Scientist: The target is a DUF397 domain-containing protein from Nocardia, possibly just one domain of it, and the binder is a nanobody, numbered sequentially along its chain.

Target: MSEAQISGETSWFKSSFSRDAATCVEVRFTRTTVLIRDSKYFHNPANPPAAQPIITIPIESWTRFLDLVLGQDVSAPGLPAVRVHPDGGATLTAENGTALTYTPAEWVAYTSGVRVGEFAAA

Starting nanobody: QVQLQESGGGLVQAGGSLRLSCAASAALTRNTIMGWYRQAPGKERAAAAAANSGGGTAAADSVKGRFTISRDNAKNTVYLQMNSLKPEDTAVYYCAAIRTTRPRTDYWGQGTQVTVSS

The predicted pose of the binder on its target:
């Protein structure tokens, strides 16, 4: 039995509305947190894997973050800021300054998955 | 185990319509997403449209305004109304029921071919 099955952890996954695994919002659940990353990071093969920016959100705050993503709640301590760009892309900025920027296609695919519950906490 | 039975695929002219149906063999929980996922040759399989049990729906941008998903929870069935079909819609369409528990459990139909001729 894997650690993920026991503790509710997952591997990295993306929205089923994404058409390209190399350009997407990726999410991973751990026991206490949810991790968010950008699969585009490896488009430059010189980028070191250990330096990949990752935003971390406490698992108990995840549902509120999803409501924030859908424009249905306001930011609170421990949640990244979400800035939707005029073109429909978005930038997530964690309190420690870590930022992830997504294209319109990436963000629309992610929010579509959120809307139907693909990223819900168990 | 949940089994999914798709119907309604086939050959249709561009501009035409099809209605896909997918019935699940057992009642599905409120944590289940049902939807239609399509794979064209050489492409990754991706959602065309999906619905949760609470009425939330989403559709891929490429089909918005043309495809409508509906879900009948009493019949454990999801429908995809496909209007204004284009050759680009040609693909195998899979029904799926995805439980969002951890670990996730996915049930997939066998797929039904939709072919849109010009």
């Amino acid at each position: 039995m894997s650690e993920a099955q026991i503790s509710g952890e997952t591997s990295w996954f993306k929205s089923s509305f994404s058409r390209d695994a190399a350009t997407c919002v990726e999410v991973r659940f751990t026991r206490t947190t949810v991790l968010i990353r950008d699969s585009k990071y490896f488009h430059n093969p010189a980028n070191p894997p250990a330096a990949q920016p990752i935003i971390t959100i406490p698992i108990e705050s995840w549902t509120r973050f999803l409501d924030l993503v859908l424009g249905q709640d306001v930011s609170a301590p421990g949640l990244p800021a979400v800035r939707v760009h005029p073109d429909g892309g978005a930038t997530l900025t964690a309190e420690n300054g870590t930022a992830l920027t997504y294209t319109p296609a990436e963000w629309v695919a992610y929010t579509s998955g959120v809307r139907v519950g693909e990223f819900a906490a168990a | 185990q949940v089994q999914l039975q798709e119907s309604g695929g086939g050959l249709v002219q561009a501009g035409g319509s099809l209605r896909l149906s997918c019935a699940a063999s057992a009642a599905l929980t409120r944590n289940t997403i049902m939807g239609w996922y399509r794979q064209a040759p050489g492409k990754e399989r991706a959602a065309a449209a999906a619905a949760n049990s609470g009425g939330g729906t989403a559709a891929a941008d490429s089909v918005k305004g043309r495809f409508t998903i509906s879900r009948d929870n009493a019949k454990n069935t999801v429908y995809l109304q496909m209007n204004s079909l284009k050759p680009e819609d040609t693909a195998v369409y899979y029904c799926a029921a995805i439980r969002t528990t951890r670990p996730r459990t996915d049930y997939w139909g066998q797929g039904t071919q939709v072919t849109v001729s010009s």

Where is the site?

Colleague: It spans the target's N-terminal loops, a helix near the C-terminus and the tail beyond. Every structure and outcome here is a computed prediction, not a measurement. Each round is compared with the parent, the best design so far.

Scientist: What do Thr57Val and Ala58Gly do in CDR2?

Colleague: Computed binding holds about level, so the parent stays. Val57 gains a backbone hydrogen bond to target Arg115, while Gly58 gives up alanine's packing against target Phe17 and Ser112. The effects may cancel.

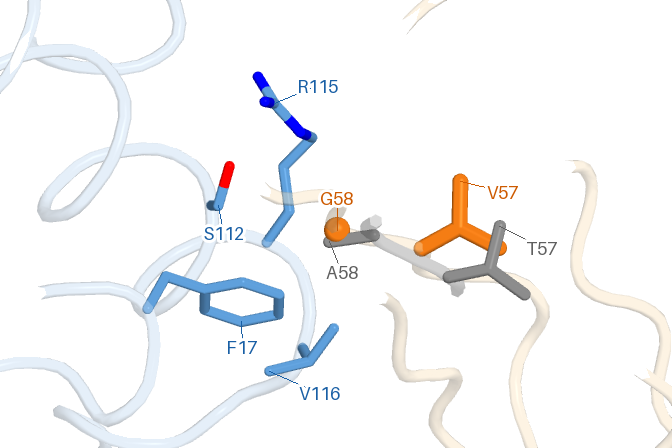
Thr57Val and Ala58Gly near target Phe17, Ser112, Arg115 and Val116, with old side chains gray, new ones orange and target residues blue. Dashes in these pictures mark polar contacts in a single prediction; the text counts only contacts that most of the models share.

Scientist: And Asn52Thr in CDR2 with Pro103Ile in CDR3?

Colleague: Predicted affinity decreases sharply, and the pair is dropped. In the parent, Asn52 hydrogen-bonds to the backbone of target Val116, and Pro103 rests against target Gln5. The variant has no reliable placement, and either replacement could be responsible.

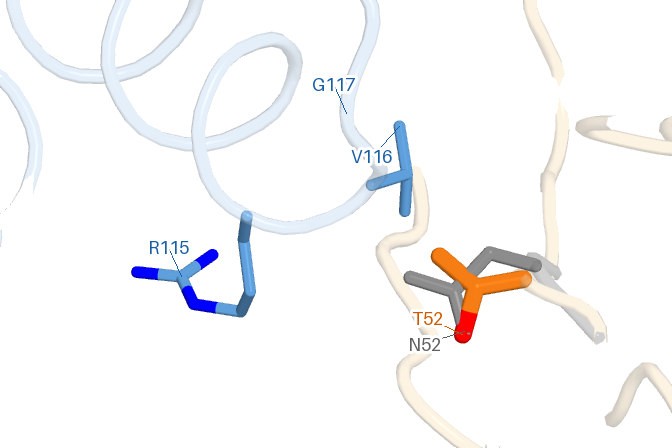
Asn52Thr beside target Arg115, Val116 and Gly117.

Scientist: What about Arg104Leu in CDR3?

Colleague: It is expected to hurt badly and isn't kept. Arg104 only grazes target Phe13 and Glu118, yet with leucine the binding position becomes uncertain. Such light contacts don't explain the fall.

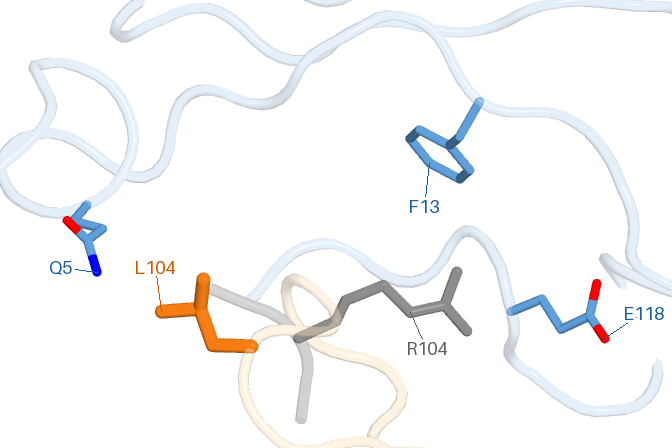
Arg104Leu, overlaid on the parent's pose, near target Gln5, Phe13 and Glu118.

Scientist: Suppose Ala58Gln and Ala59Leu in CDR2 come with Arg102Ser in CDR3.

Colleague: Computed binding goes far down, so the parent stands. Its Ala58 sits against target Phe17 and Ser112, which Ala59 just brushes, and Arg102 lies across target Gly8, Thr10, Phe29 and Ala122. No dependable arrangement emerges for the variant, leaving the cause open.

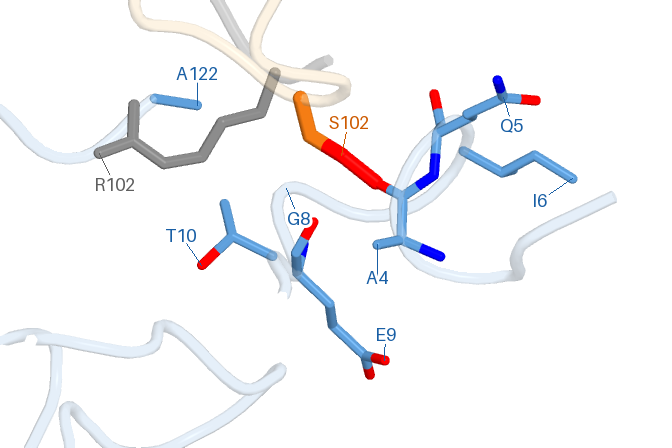
Arg102Ser near target Gly8, Glu9, Thr10 and Ala122.

Scientist: How does Ala50Gly fare in CDR2?

Colleague: Predicted affinity decreases, and alanine stays. Both residues only skim target Phe17 and Val116, though binder Glu44 loses its salt bridge to target Lys14. Glycine may loosen the local backbone, but the contacts offer no clear explanation.

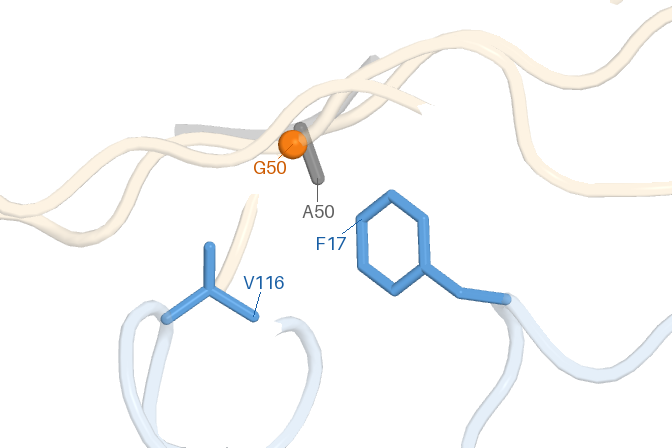
Ala50Gly beside target Phe17 and Val116.

Scientist: What if Asn52Ser accompanies Arg102Asn?

Colleague: That is expected to hurt, so neither is adopted. Ser52 still touches target Val116 but lacks the hydrogen bond to its backbone, perhaps being too short. Asn102 trades arginine's broad packing for a hydrogen bond to target Ser7. Either loss could matter.

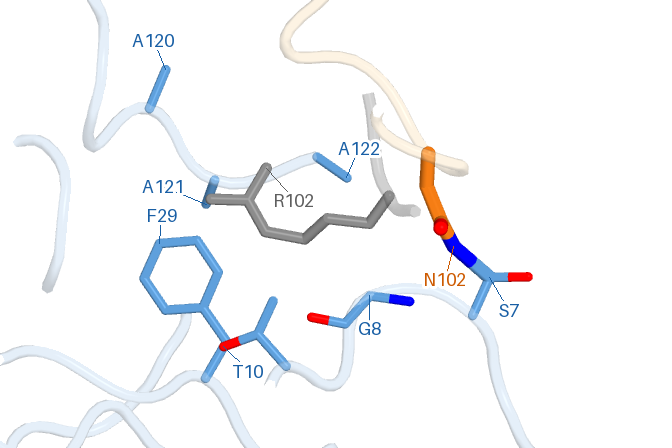
Arg102Asn near target Ser7, Gly8, Phe29 and Ala120.

Scientist: And Gly56Trp with Ala58Leu, both in CDR2?

Colleague: Computed binding goes down steeply, and both are discarded. Gly56 originally grazes target Val116, while Ala58 meets target Phe17 and Ser112. Two larger hydrophobic side chains might fit poorly here, but there is no trustworthy structure to check.

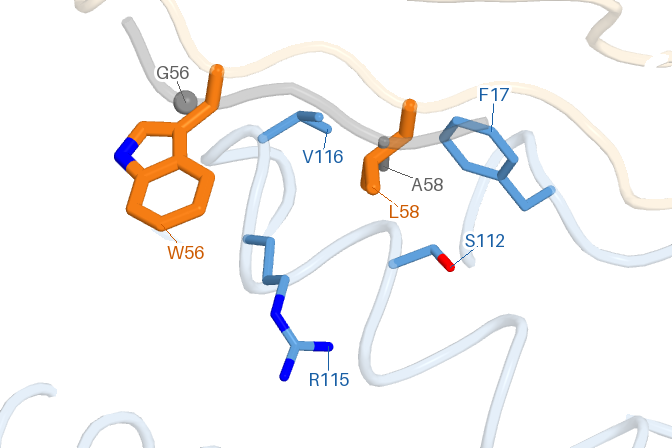
Gly56Trp and Ala58Leu near target Phe17, Ser112, Arg115 and Val116.

Scientist: What does Arg102Ser do alone?

Colleague: Predicted affinity hardly moves, and the parent remains. Serine loses arginine's reach to target Phe29 and the tail, but hydrogen-bonds to target Ser7 and the Gly8 backbone, which may compensate. So the fall in round four probably involves its CDR2 replacements.

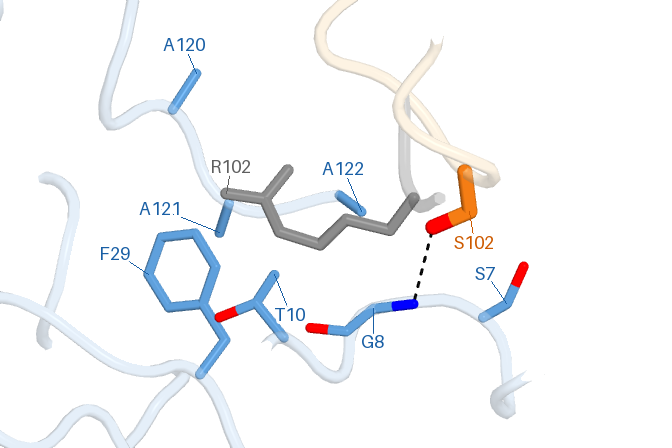
Arg102Ser near target Ser7, Gly8, Phe29 and Ala120.

Scientist: How about Thr57Ser with Ala58Glu?

Colleague: Computed binding goes up, making this the new parent. Glu58 keeps alanine's contacts with target Phe17 and Ser112, extends to Arg115 and Val116, and forms a salt bridge with Arg115. Ser57 loses threonine's faint contacts. An acid meeting a positive helix residue is the likely reason, although this round doesn't isolate it.

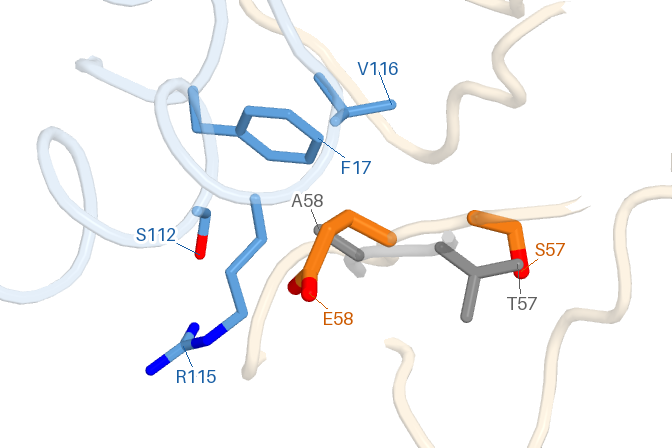
Thr57Ser and Ala58Glu beside target Phe17, Ser112, Arg115 and Val116.

Scientist: On that parent, what does Arg102Met do?

Colleague: It is expected to make little difference, so arginine stays. Methionine cannot repeat arginine's hydrogen bonds to the backbone of target Ala120 and Ala121. It does keep contact with target Phe29 and adds Gly8 and Thr10, so nonpolar packing may substitute.

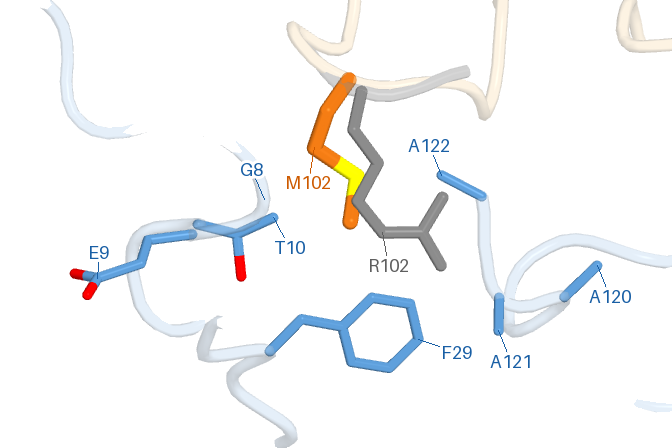
Arg102Met near target Gly8, Thr10, Phe29 and Ala121.

Scientist: And Thr101Gly, next door in CDR3?

Colleague: Predicted affinity increases, and this becomes the parent. Threonine has no stable target contact, whereas Gly101 forms a main-chain hydrogen bond with the backbone of target Ala120. Binder Arg102 also gains contacts with target Glu9 and Thr30. Glycine's flexibility plausibly lets the loop settle against the tail.

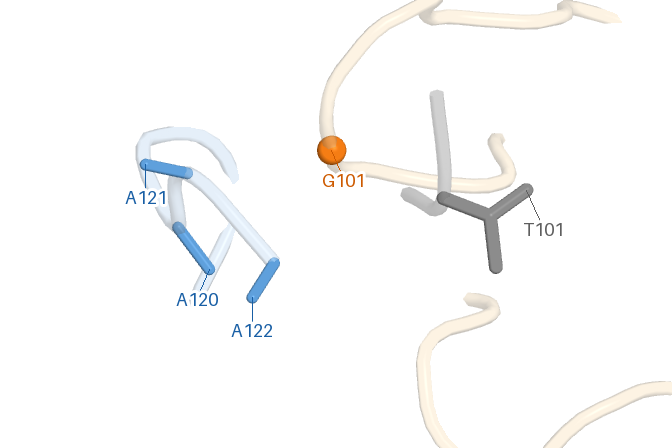
Thr101Gly beside target Ala120, Ala121 and Ala122.

Scientist: What happens with Glu58Ala and, in CDR3, Thr100Ile?

Colleague: Computed binding goes down, so the parent is retained. Ala58 cannot form the salt bridge to target Arg115. Ile100 touches target Glu118 as threonine does, but binder Gly101 loses its bond to target Ala120. Both regions change, so neither replacement takes sole blame.

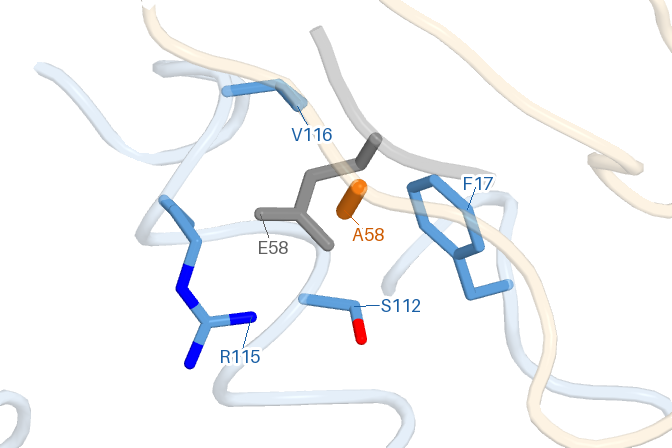
Glu58Ala near target Phe17, Ser112, Arg115 and Val116.

Scientist: What about Gly56Tyr?

Colleague: Predicted affinity is essentially unchanged, and glycine stays. Tyrosine lies against target Arg115 and Val116, where glycine only brushes Val116. An aromatic ring apparently fits here, but the extra contact brings no clear benefit.

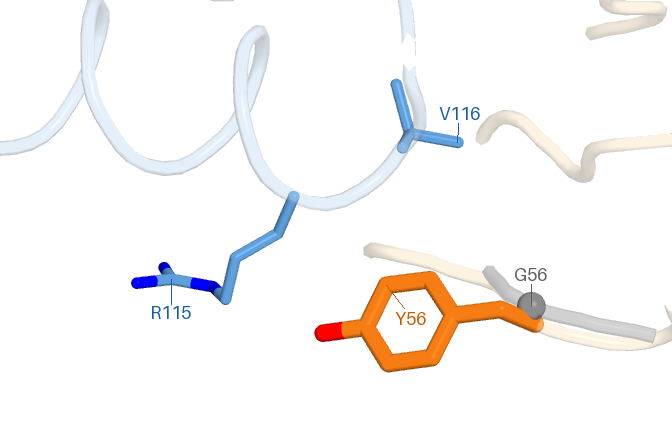
Gly56Tyr beside target Arg115 and Val116.

Scientist: Take Asn52Asp, Ser57Gly and Arg104Gly together.

Colleague: They are expected to hurt greatly and are set aside. Asp52 loses the bond to target Val116's backbone, perhaps because aspartate lacks asparagine's amide donor. Position 57 has little contact to lose. In this parent, Arg104 rests against target Phe13 and hydrogen-bonds with Gln5 and Glu118, all of which glycine gives up. Their separate contributions are unknown.

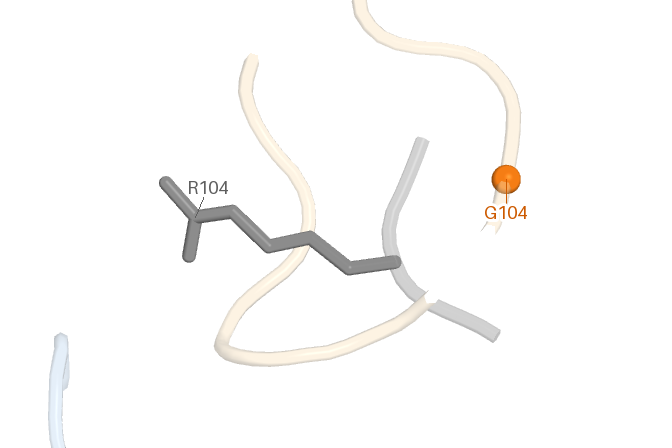
Arg104Gly, with the parent overlaid on the new pose and no target residue near enough to draw.

Scientist: And Pro103Asp with Asp106Ser, both in CDR3?

Colleague: Computed binding stays about the same, and so does the parent. Asp103 exchanges proline's packing against target Gln5 for a hydrogen bond to the target's Gly8 backbone, possibly an even trade. Neither residue at 106 holds a steady contact.

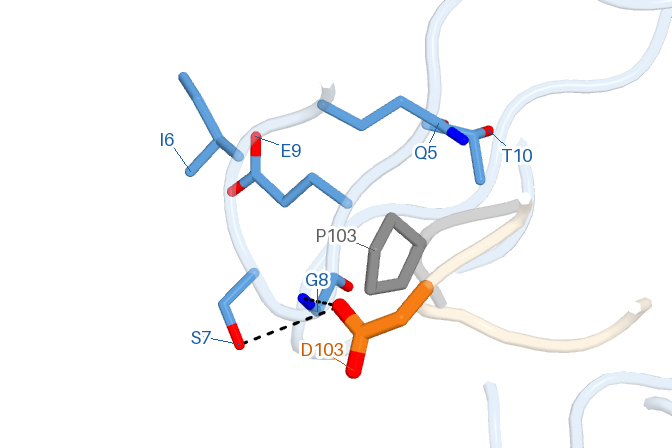
Pro103Asp near target Gln5, Ser7 and Gly8.

Scientist: How does Thr100Val fare?

Colleague: Predicted affinity barely shifts, so it isn't adopted here. Valine has nearly threonine's shape and leans on target Glu118 likewise, suggesting the hydroxyl is dispensable.

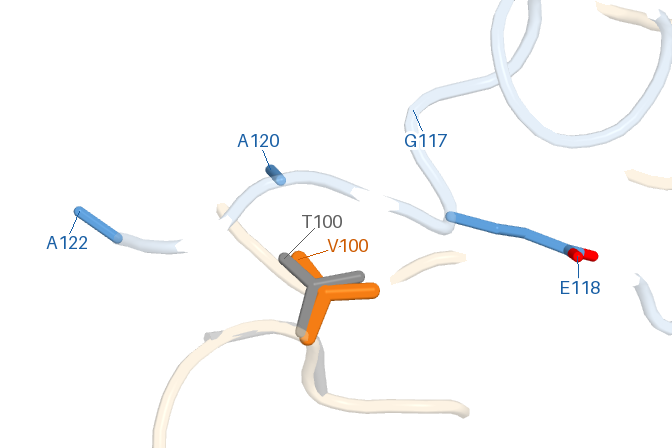
Thr100Val near target Gly117, Glu118 and Ala120.

Scientist: What of Ala59Gly with Arg102His?

Colleague: Computed binding goes down, and the parent stands. Binder position 59 only grazes target Phe17 either way. His102 keeps target Gly8 and Phe29 but loses arginine's bonds to the backbone of target Thr30, Arg31 and Ala121. Shorter reach may matter, though serine is tolerated in the starting design, and Gly59 could contribute.

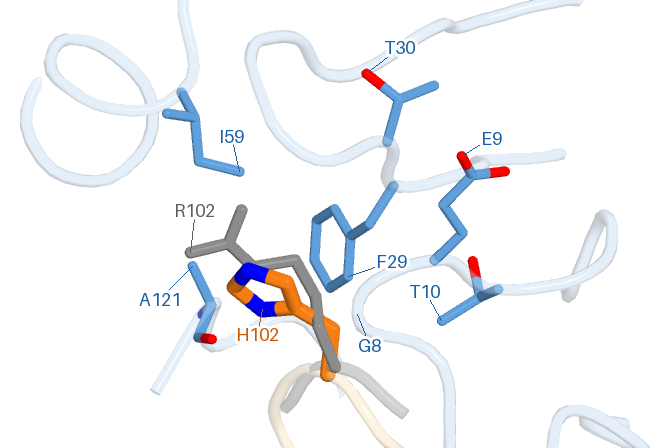
Arg102His near target Gly8, Phe29, Thr30 and Ala121.

Scientist: And Thr100Val, Arg104Ile and Asp106Ser combined?

Colleague: These are expected to help, and all three enter the new parent. Val100 still meets target Glu118, and Ser106 stays out of contact. Ile104 loses arginine's bond to Glu118 but keeps the backbone bond to target Gln5 and packs against target Thr10 as well as Phe13. That nonpolar fit may explain the gain, but it isn't isolated, and leucine's opposite result in the starting design argues against hydrophobicity alone.

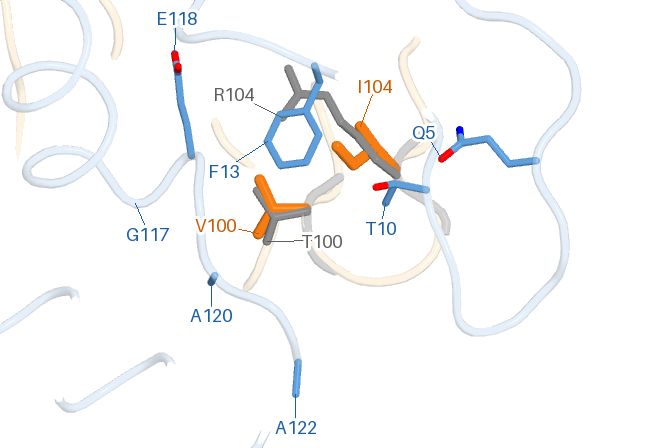
Arg104Ile and Thr100Val near target Gln5, Thr10, Phe13 and Glu118.

Scientist: What does Glu58Ser do?

Colleague: Predicted affinity decreases sharply, so glutamate stays. Serine hydrogen-bonds to target Arg115 and the Ser112 backbone, but loses the salt bridge and the packing against Arg115 and Val116. This single replacement suggests that glutamate's charge and length matter more than polarity alone.

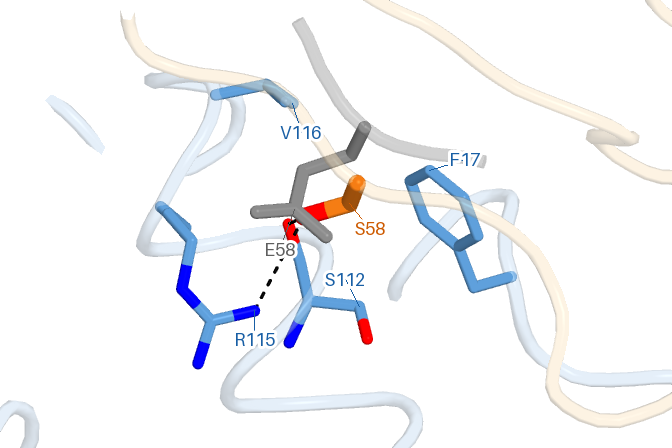
Glu58Ser beside target Phe17, Ser112, Arg115 and Val116.

Scientist: Which design comes out best overall?

Colleague: The one from round eighteen, carrying Thr57Ser, Ala58Glu, Thr100Val, Thr101Gly, Arg104Ile and Asp106Ser. Its computed binding is far above the starting design's, and its interface is confidently predicted.

Final nanobody: QVQLQESGGGLVQAGGSLRLSCAASAALTRNTIMGWYRQAPGKERAAAAAANSGGGSEAADSVKGRFTISRDNAKNTVYLQMNSLKPEDTAVYYCAAIRVGRPITSYWGQGTQVTVSS

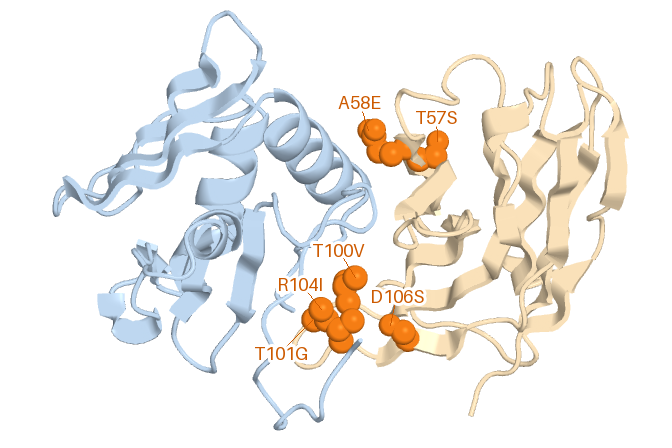
The final complex, with the target pale blue, the binder pale orange and side chains differing from the start as orange spheres.

Scientist: So what does this target want from a binder?

Colleague: The predictions favor glutamate at binder position 58, paired with target Arg115, and glycine at 101, bonding to the tail's backbone. They favor keeping Asn52 against the target's Val116 backbone, though it is never replaced alone. Isoleucine at 104 suits target Thr10 and Phe13 in the final combination. Arginine at 102 reaches across the target's loops and tail, although serine and methionine are tolerated in earlier parents.

Binder Ile33 meets target Val116 through Glu118, while framework Tyr37, Glu44, Ala46 and Ala47 cover the target's loop from Ser16 to Ala21. None of these is varied, so their ideal side chains are unknown.

The predictions argue against shortening Glu58, putting glycine at 50, or assuming leucine can stand in for isoleucine at 104. They also give no reason to add bulk at 56 merely to gain contact.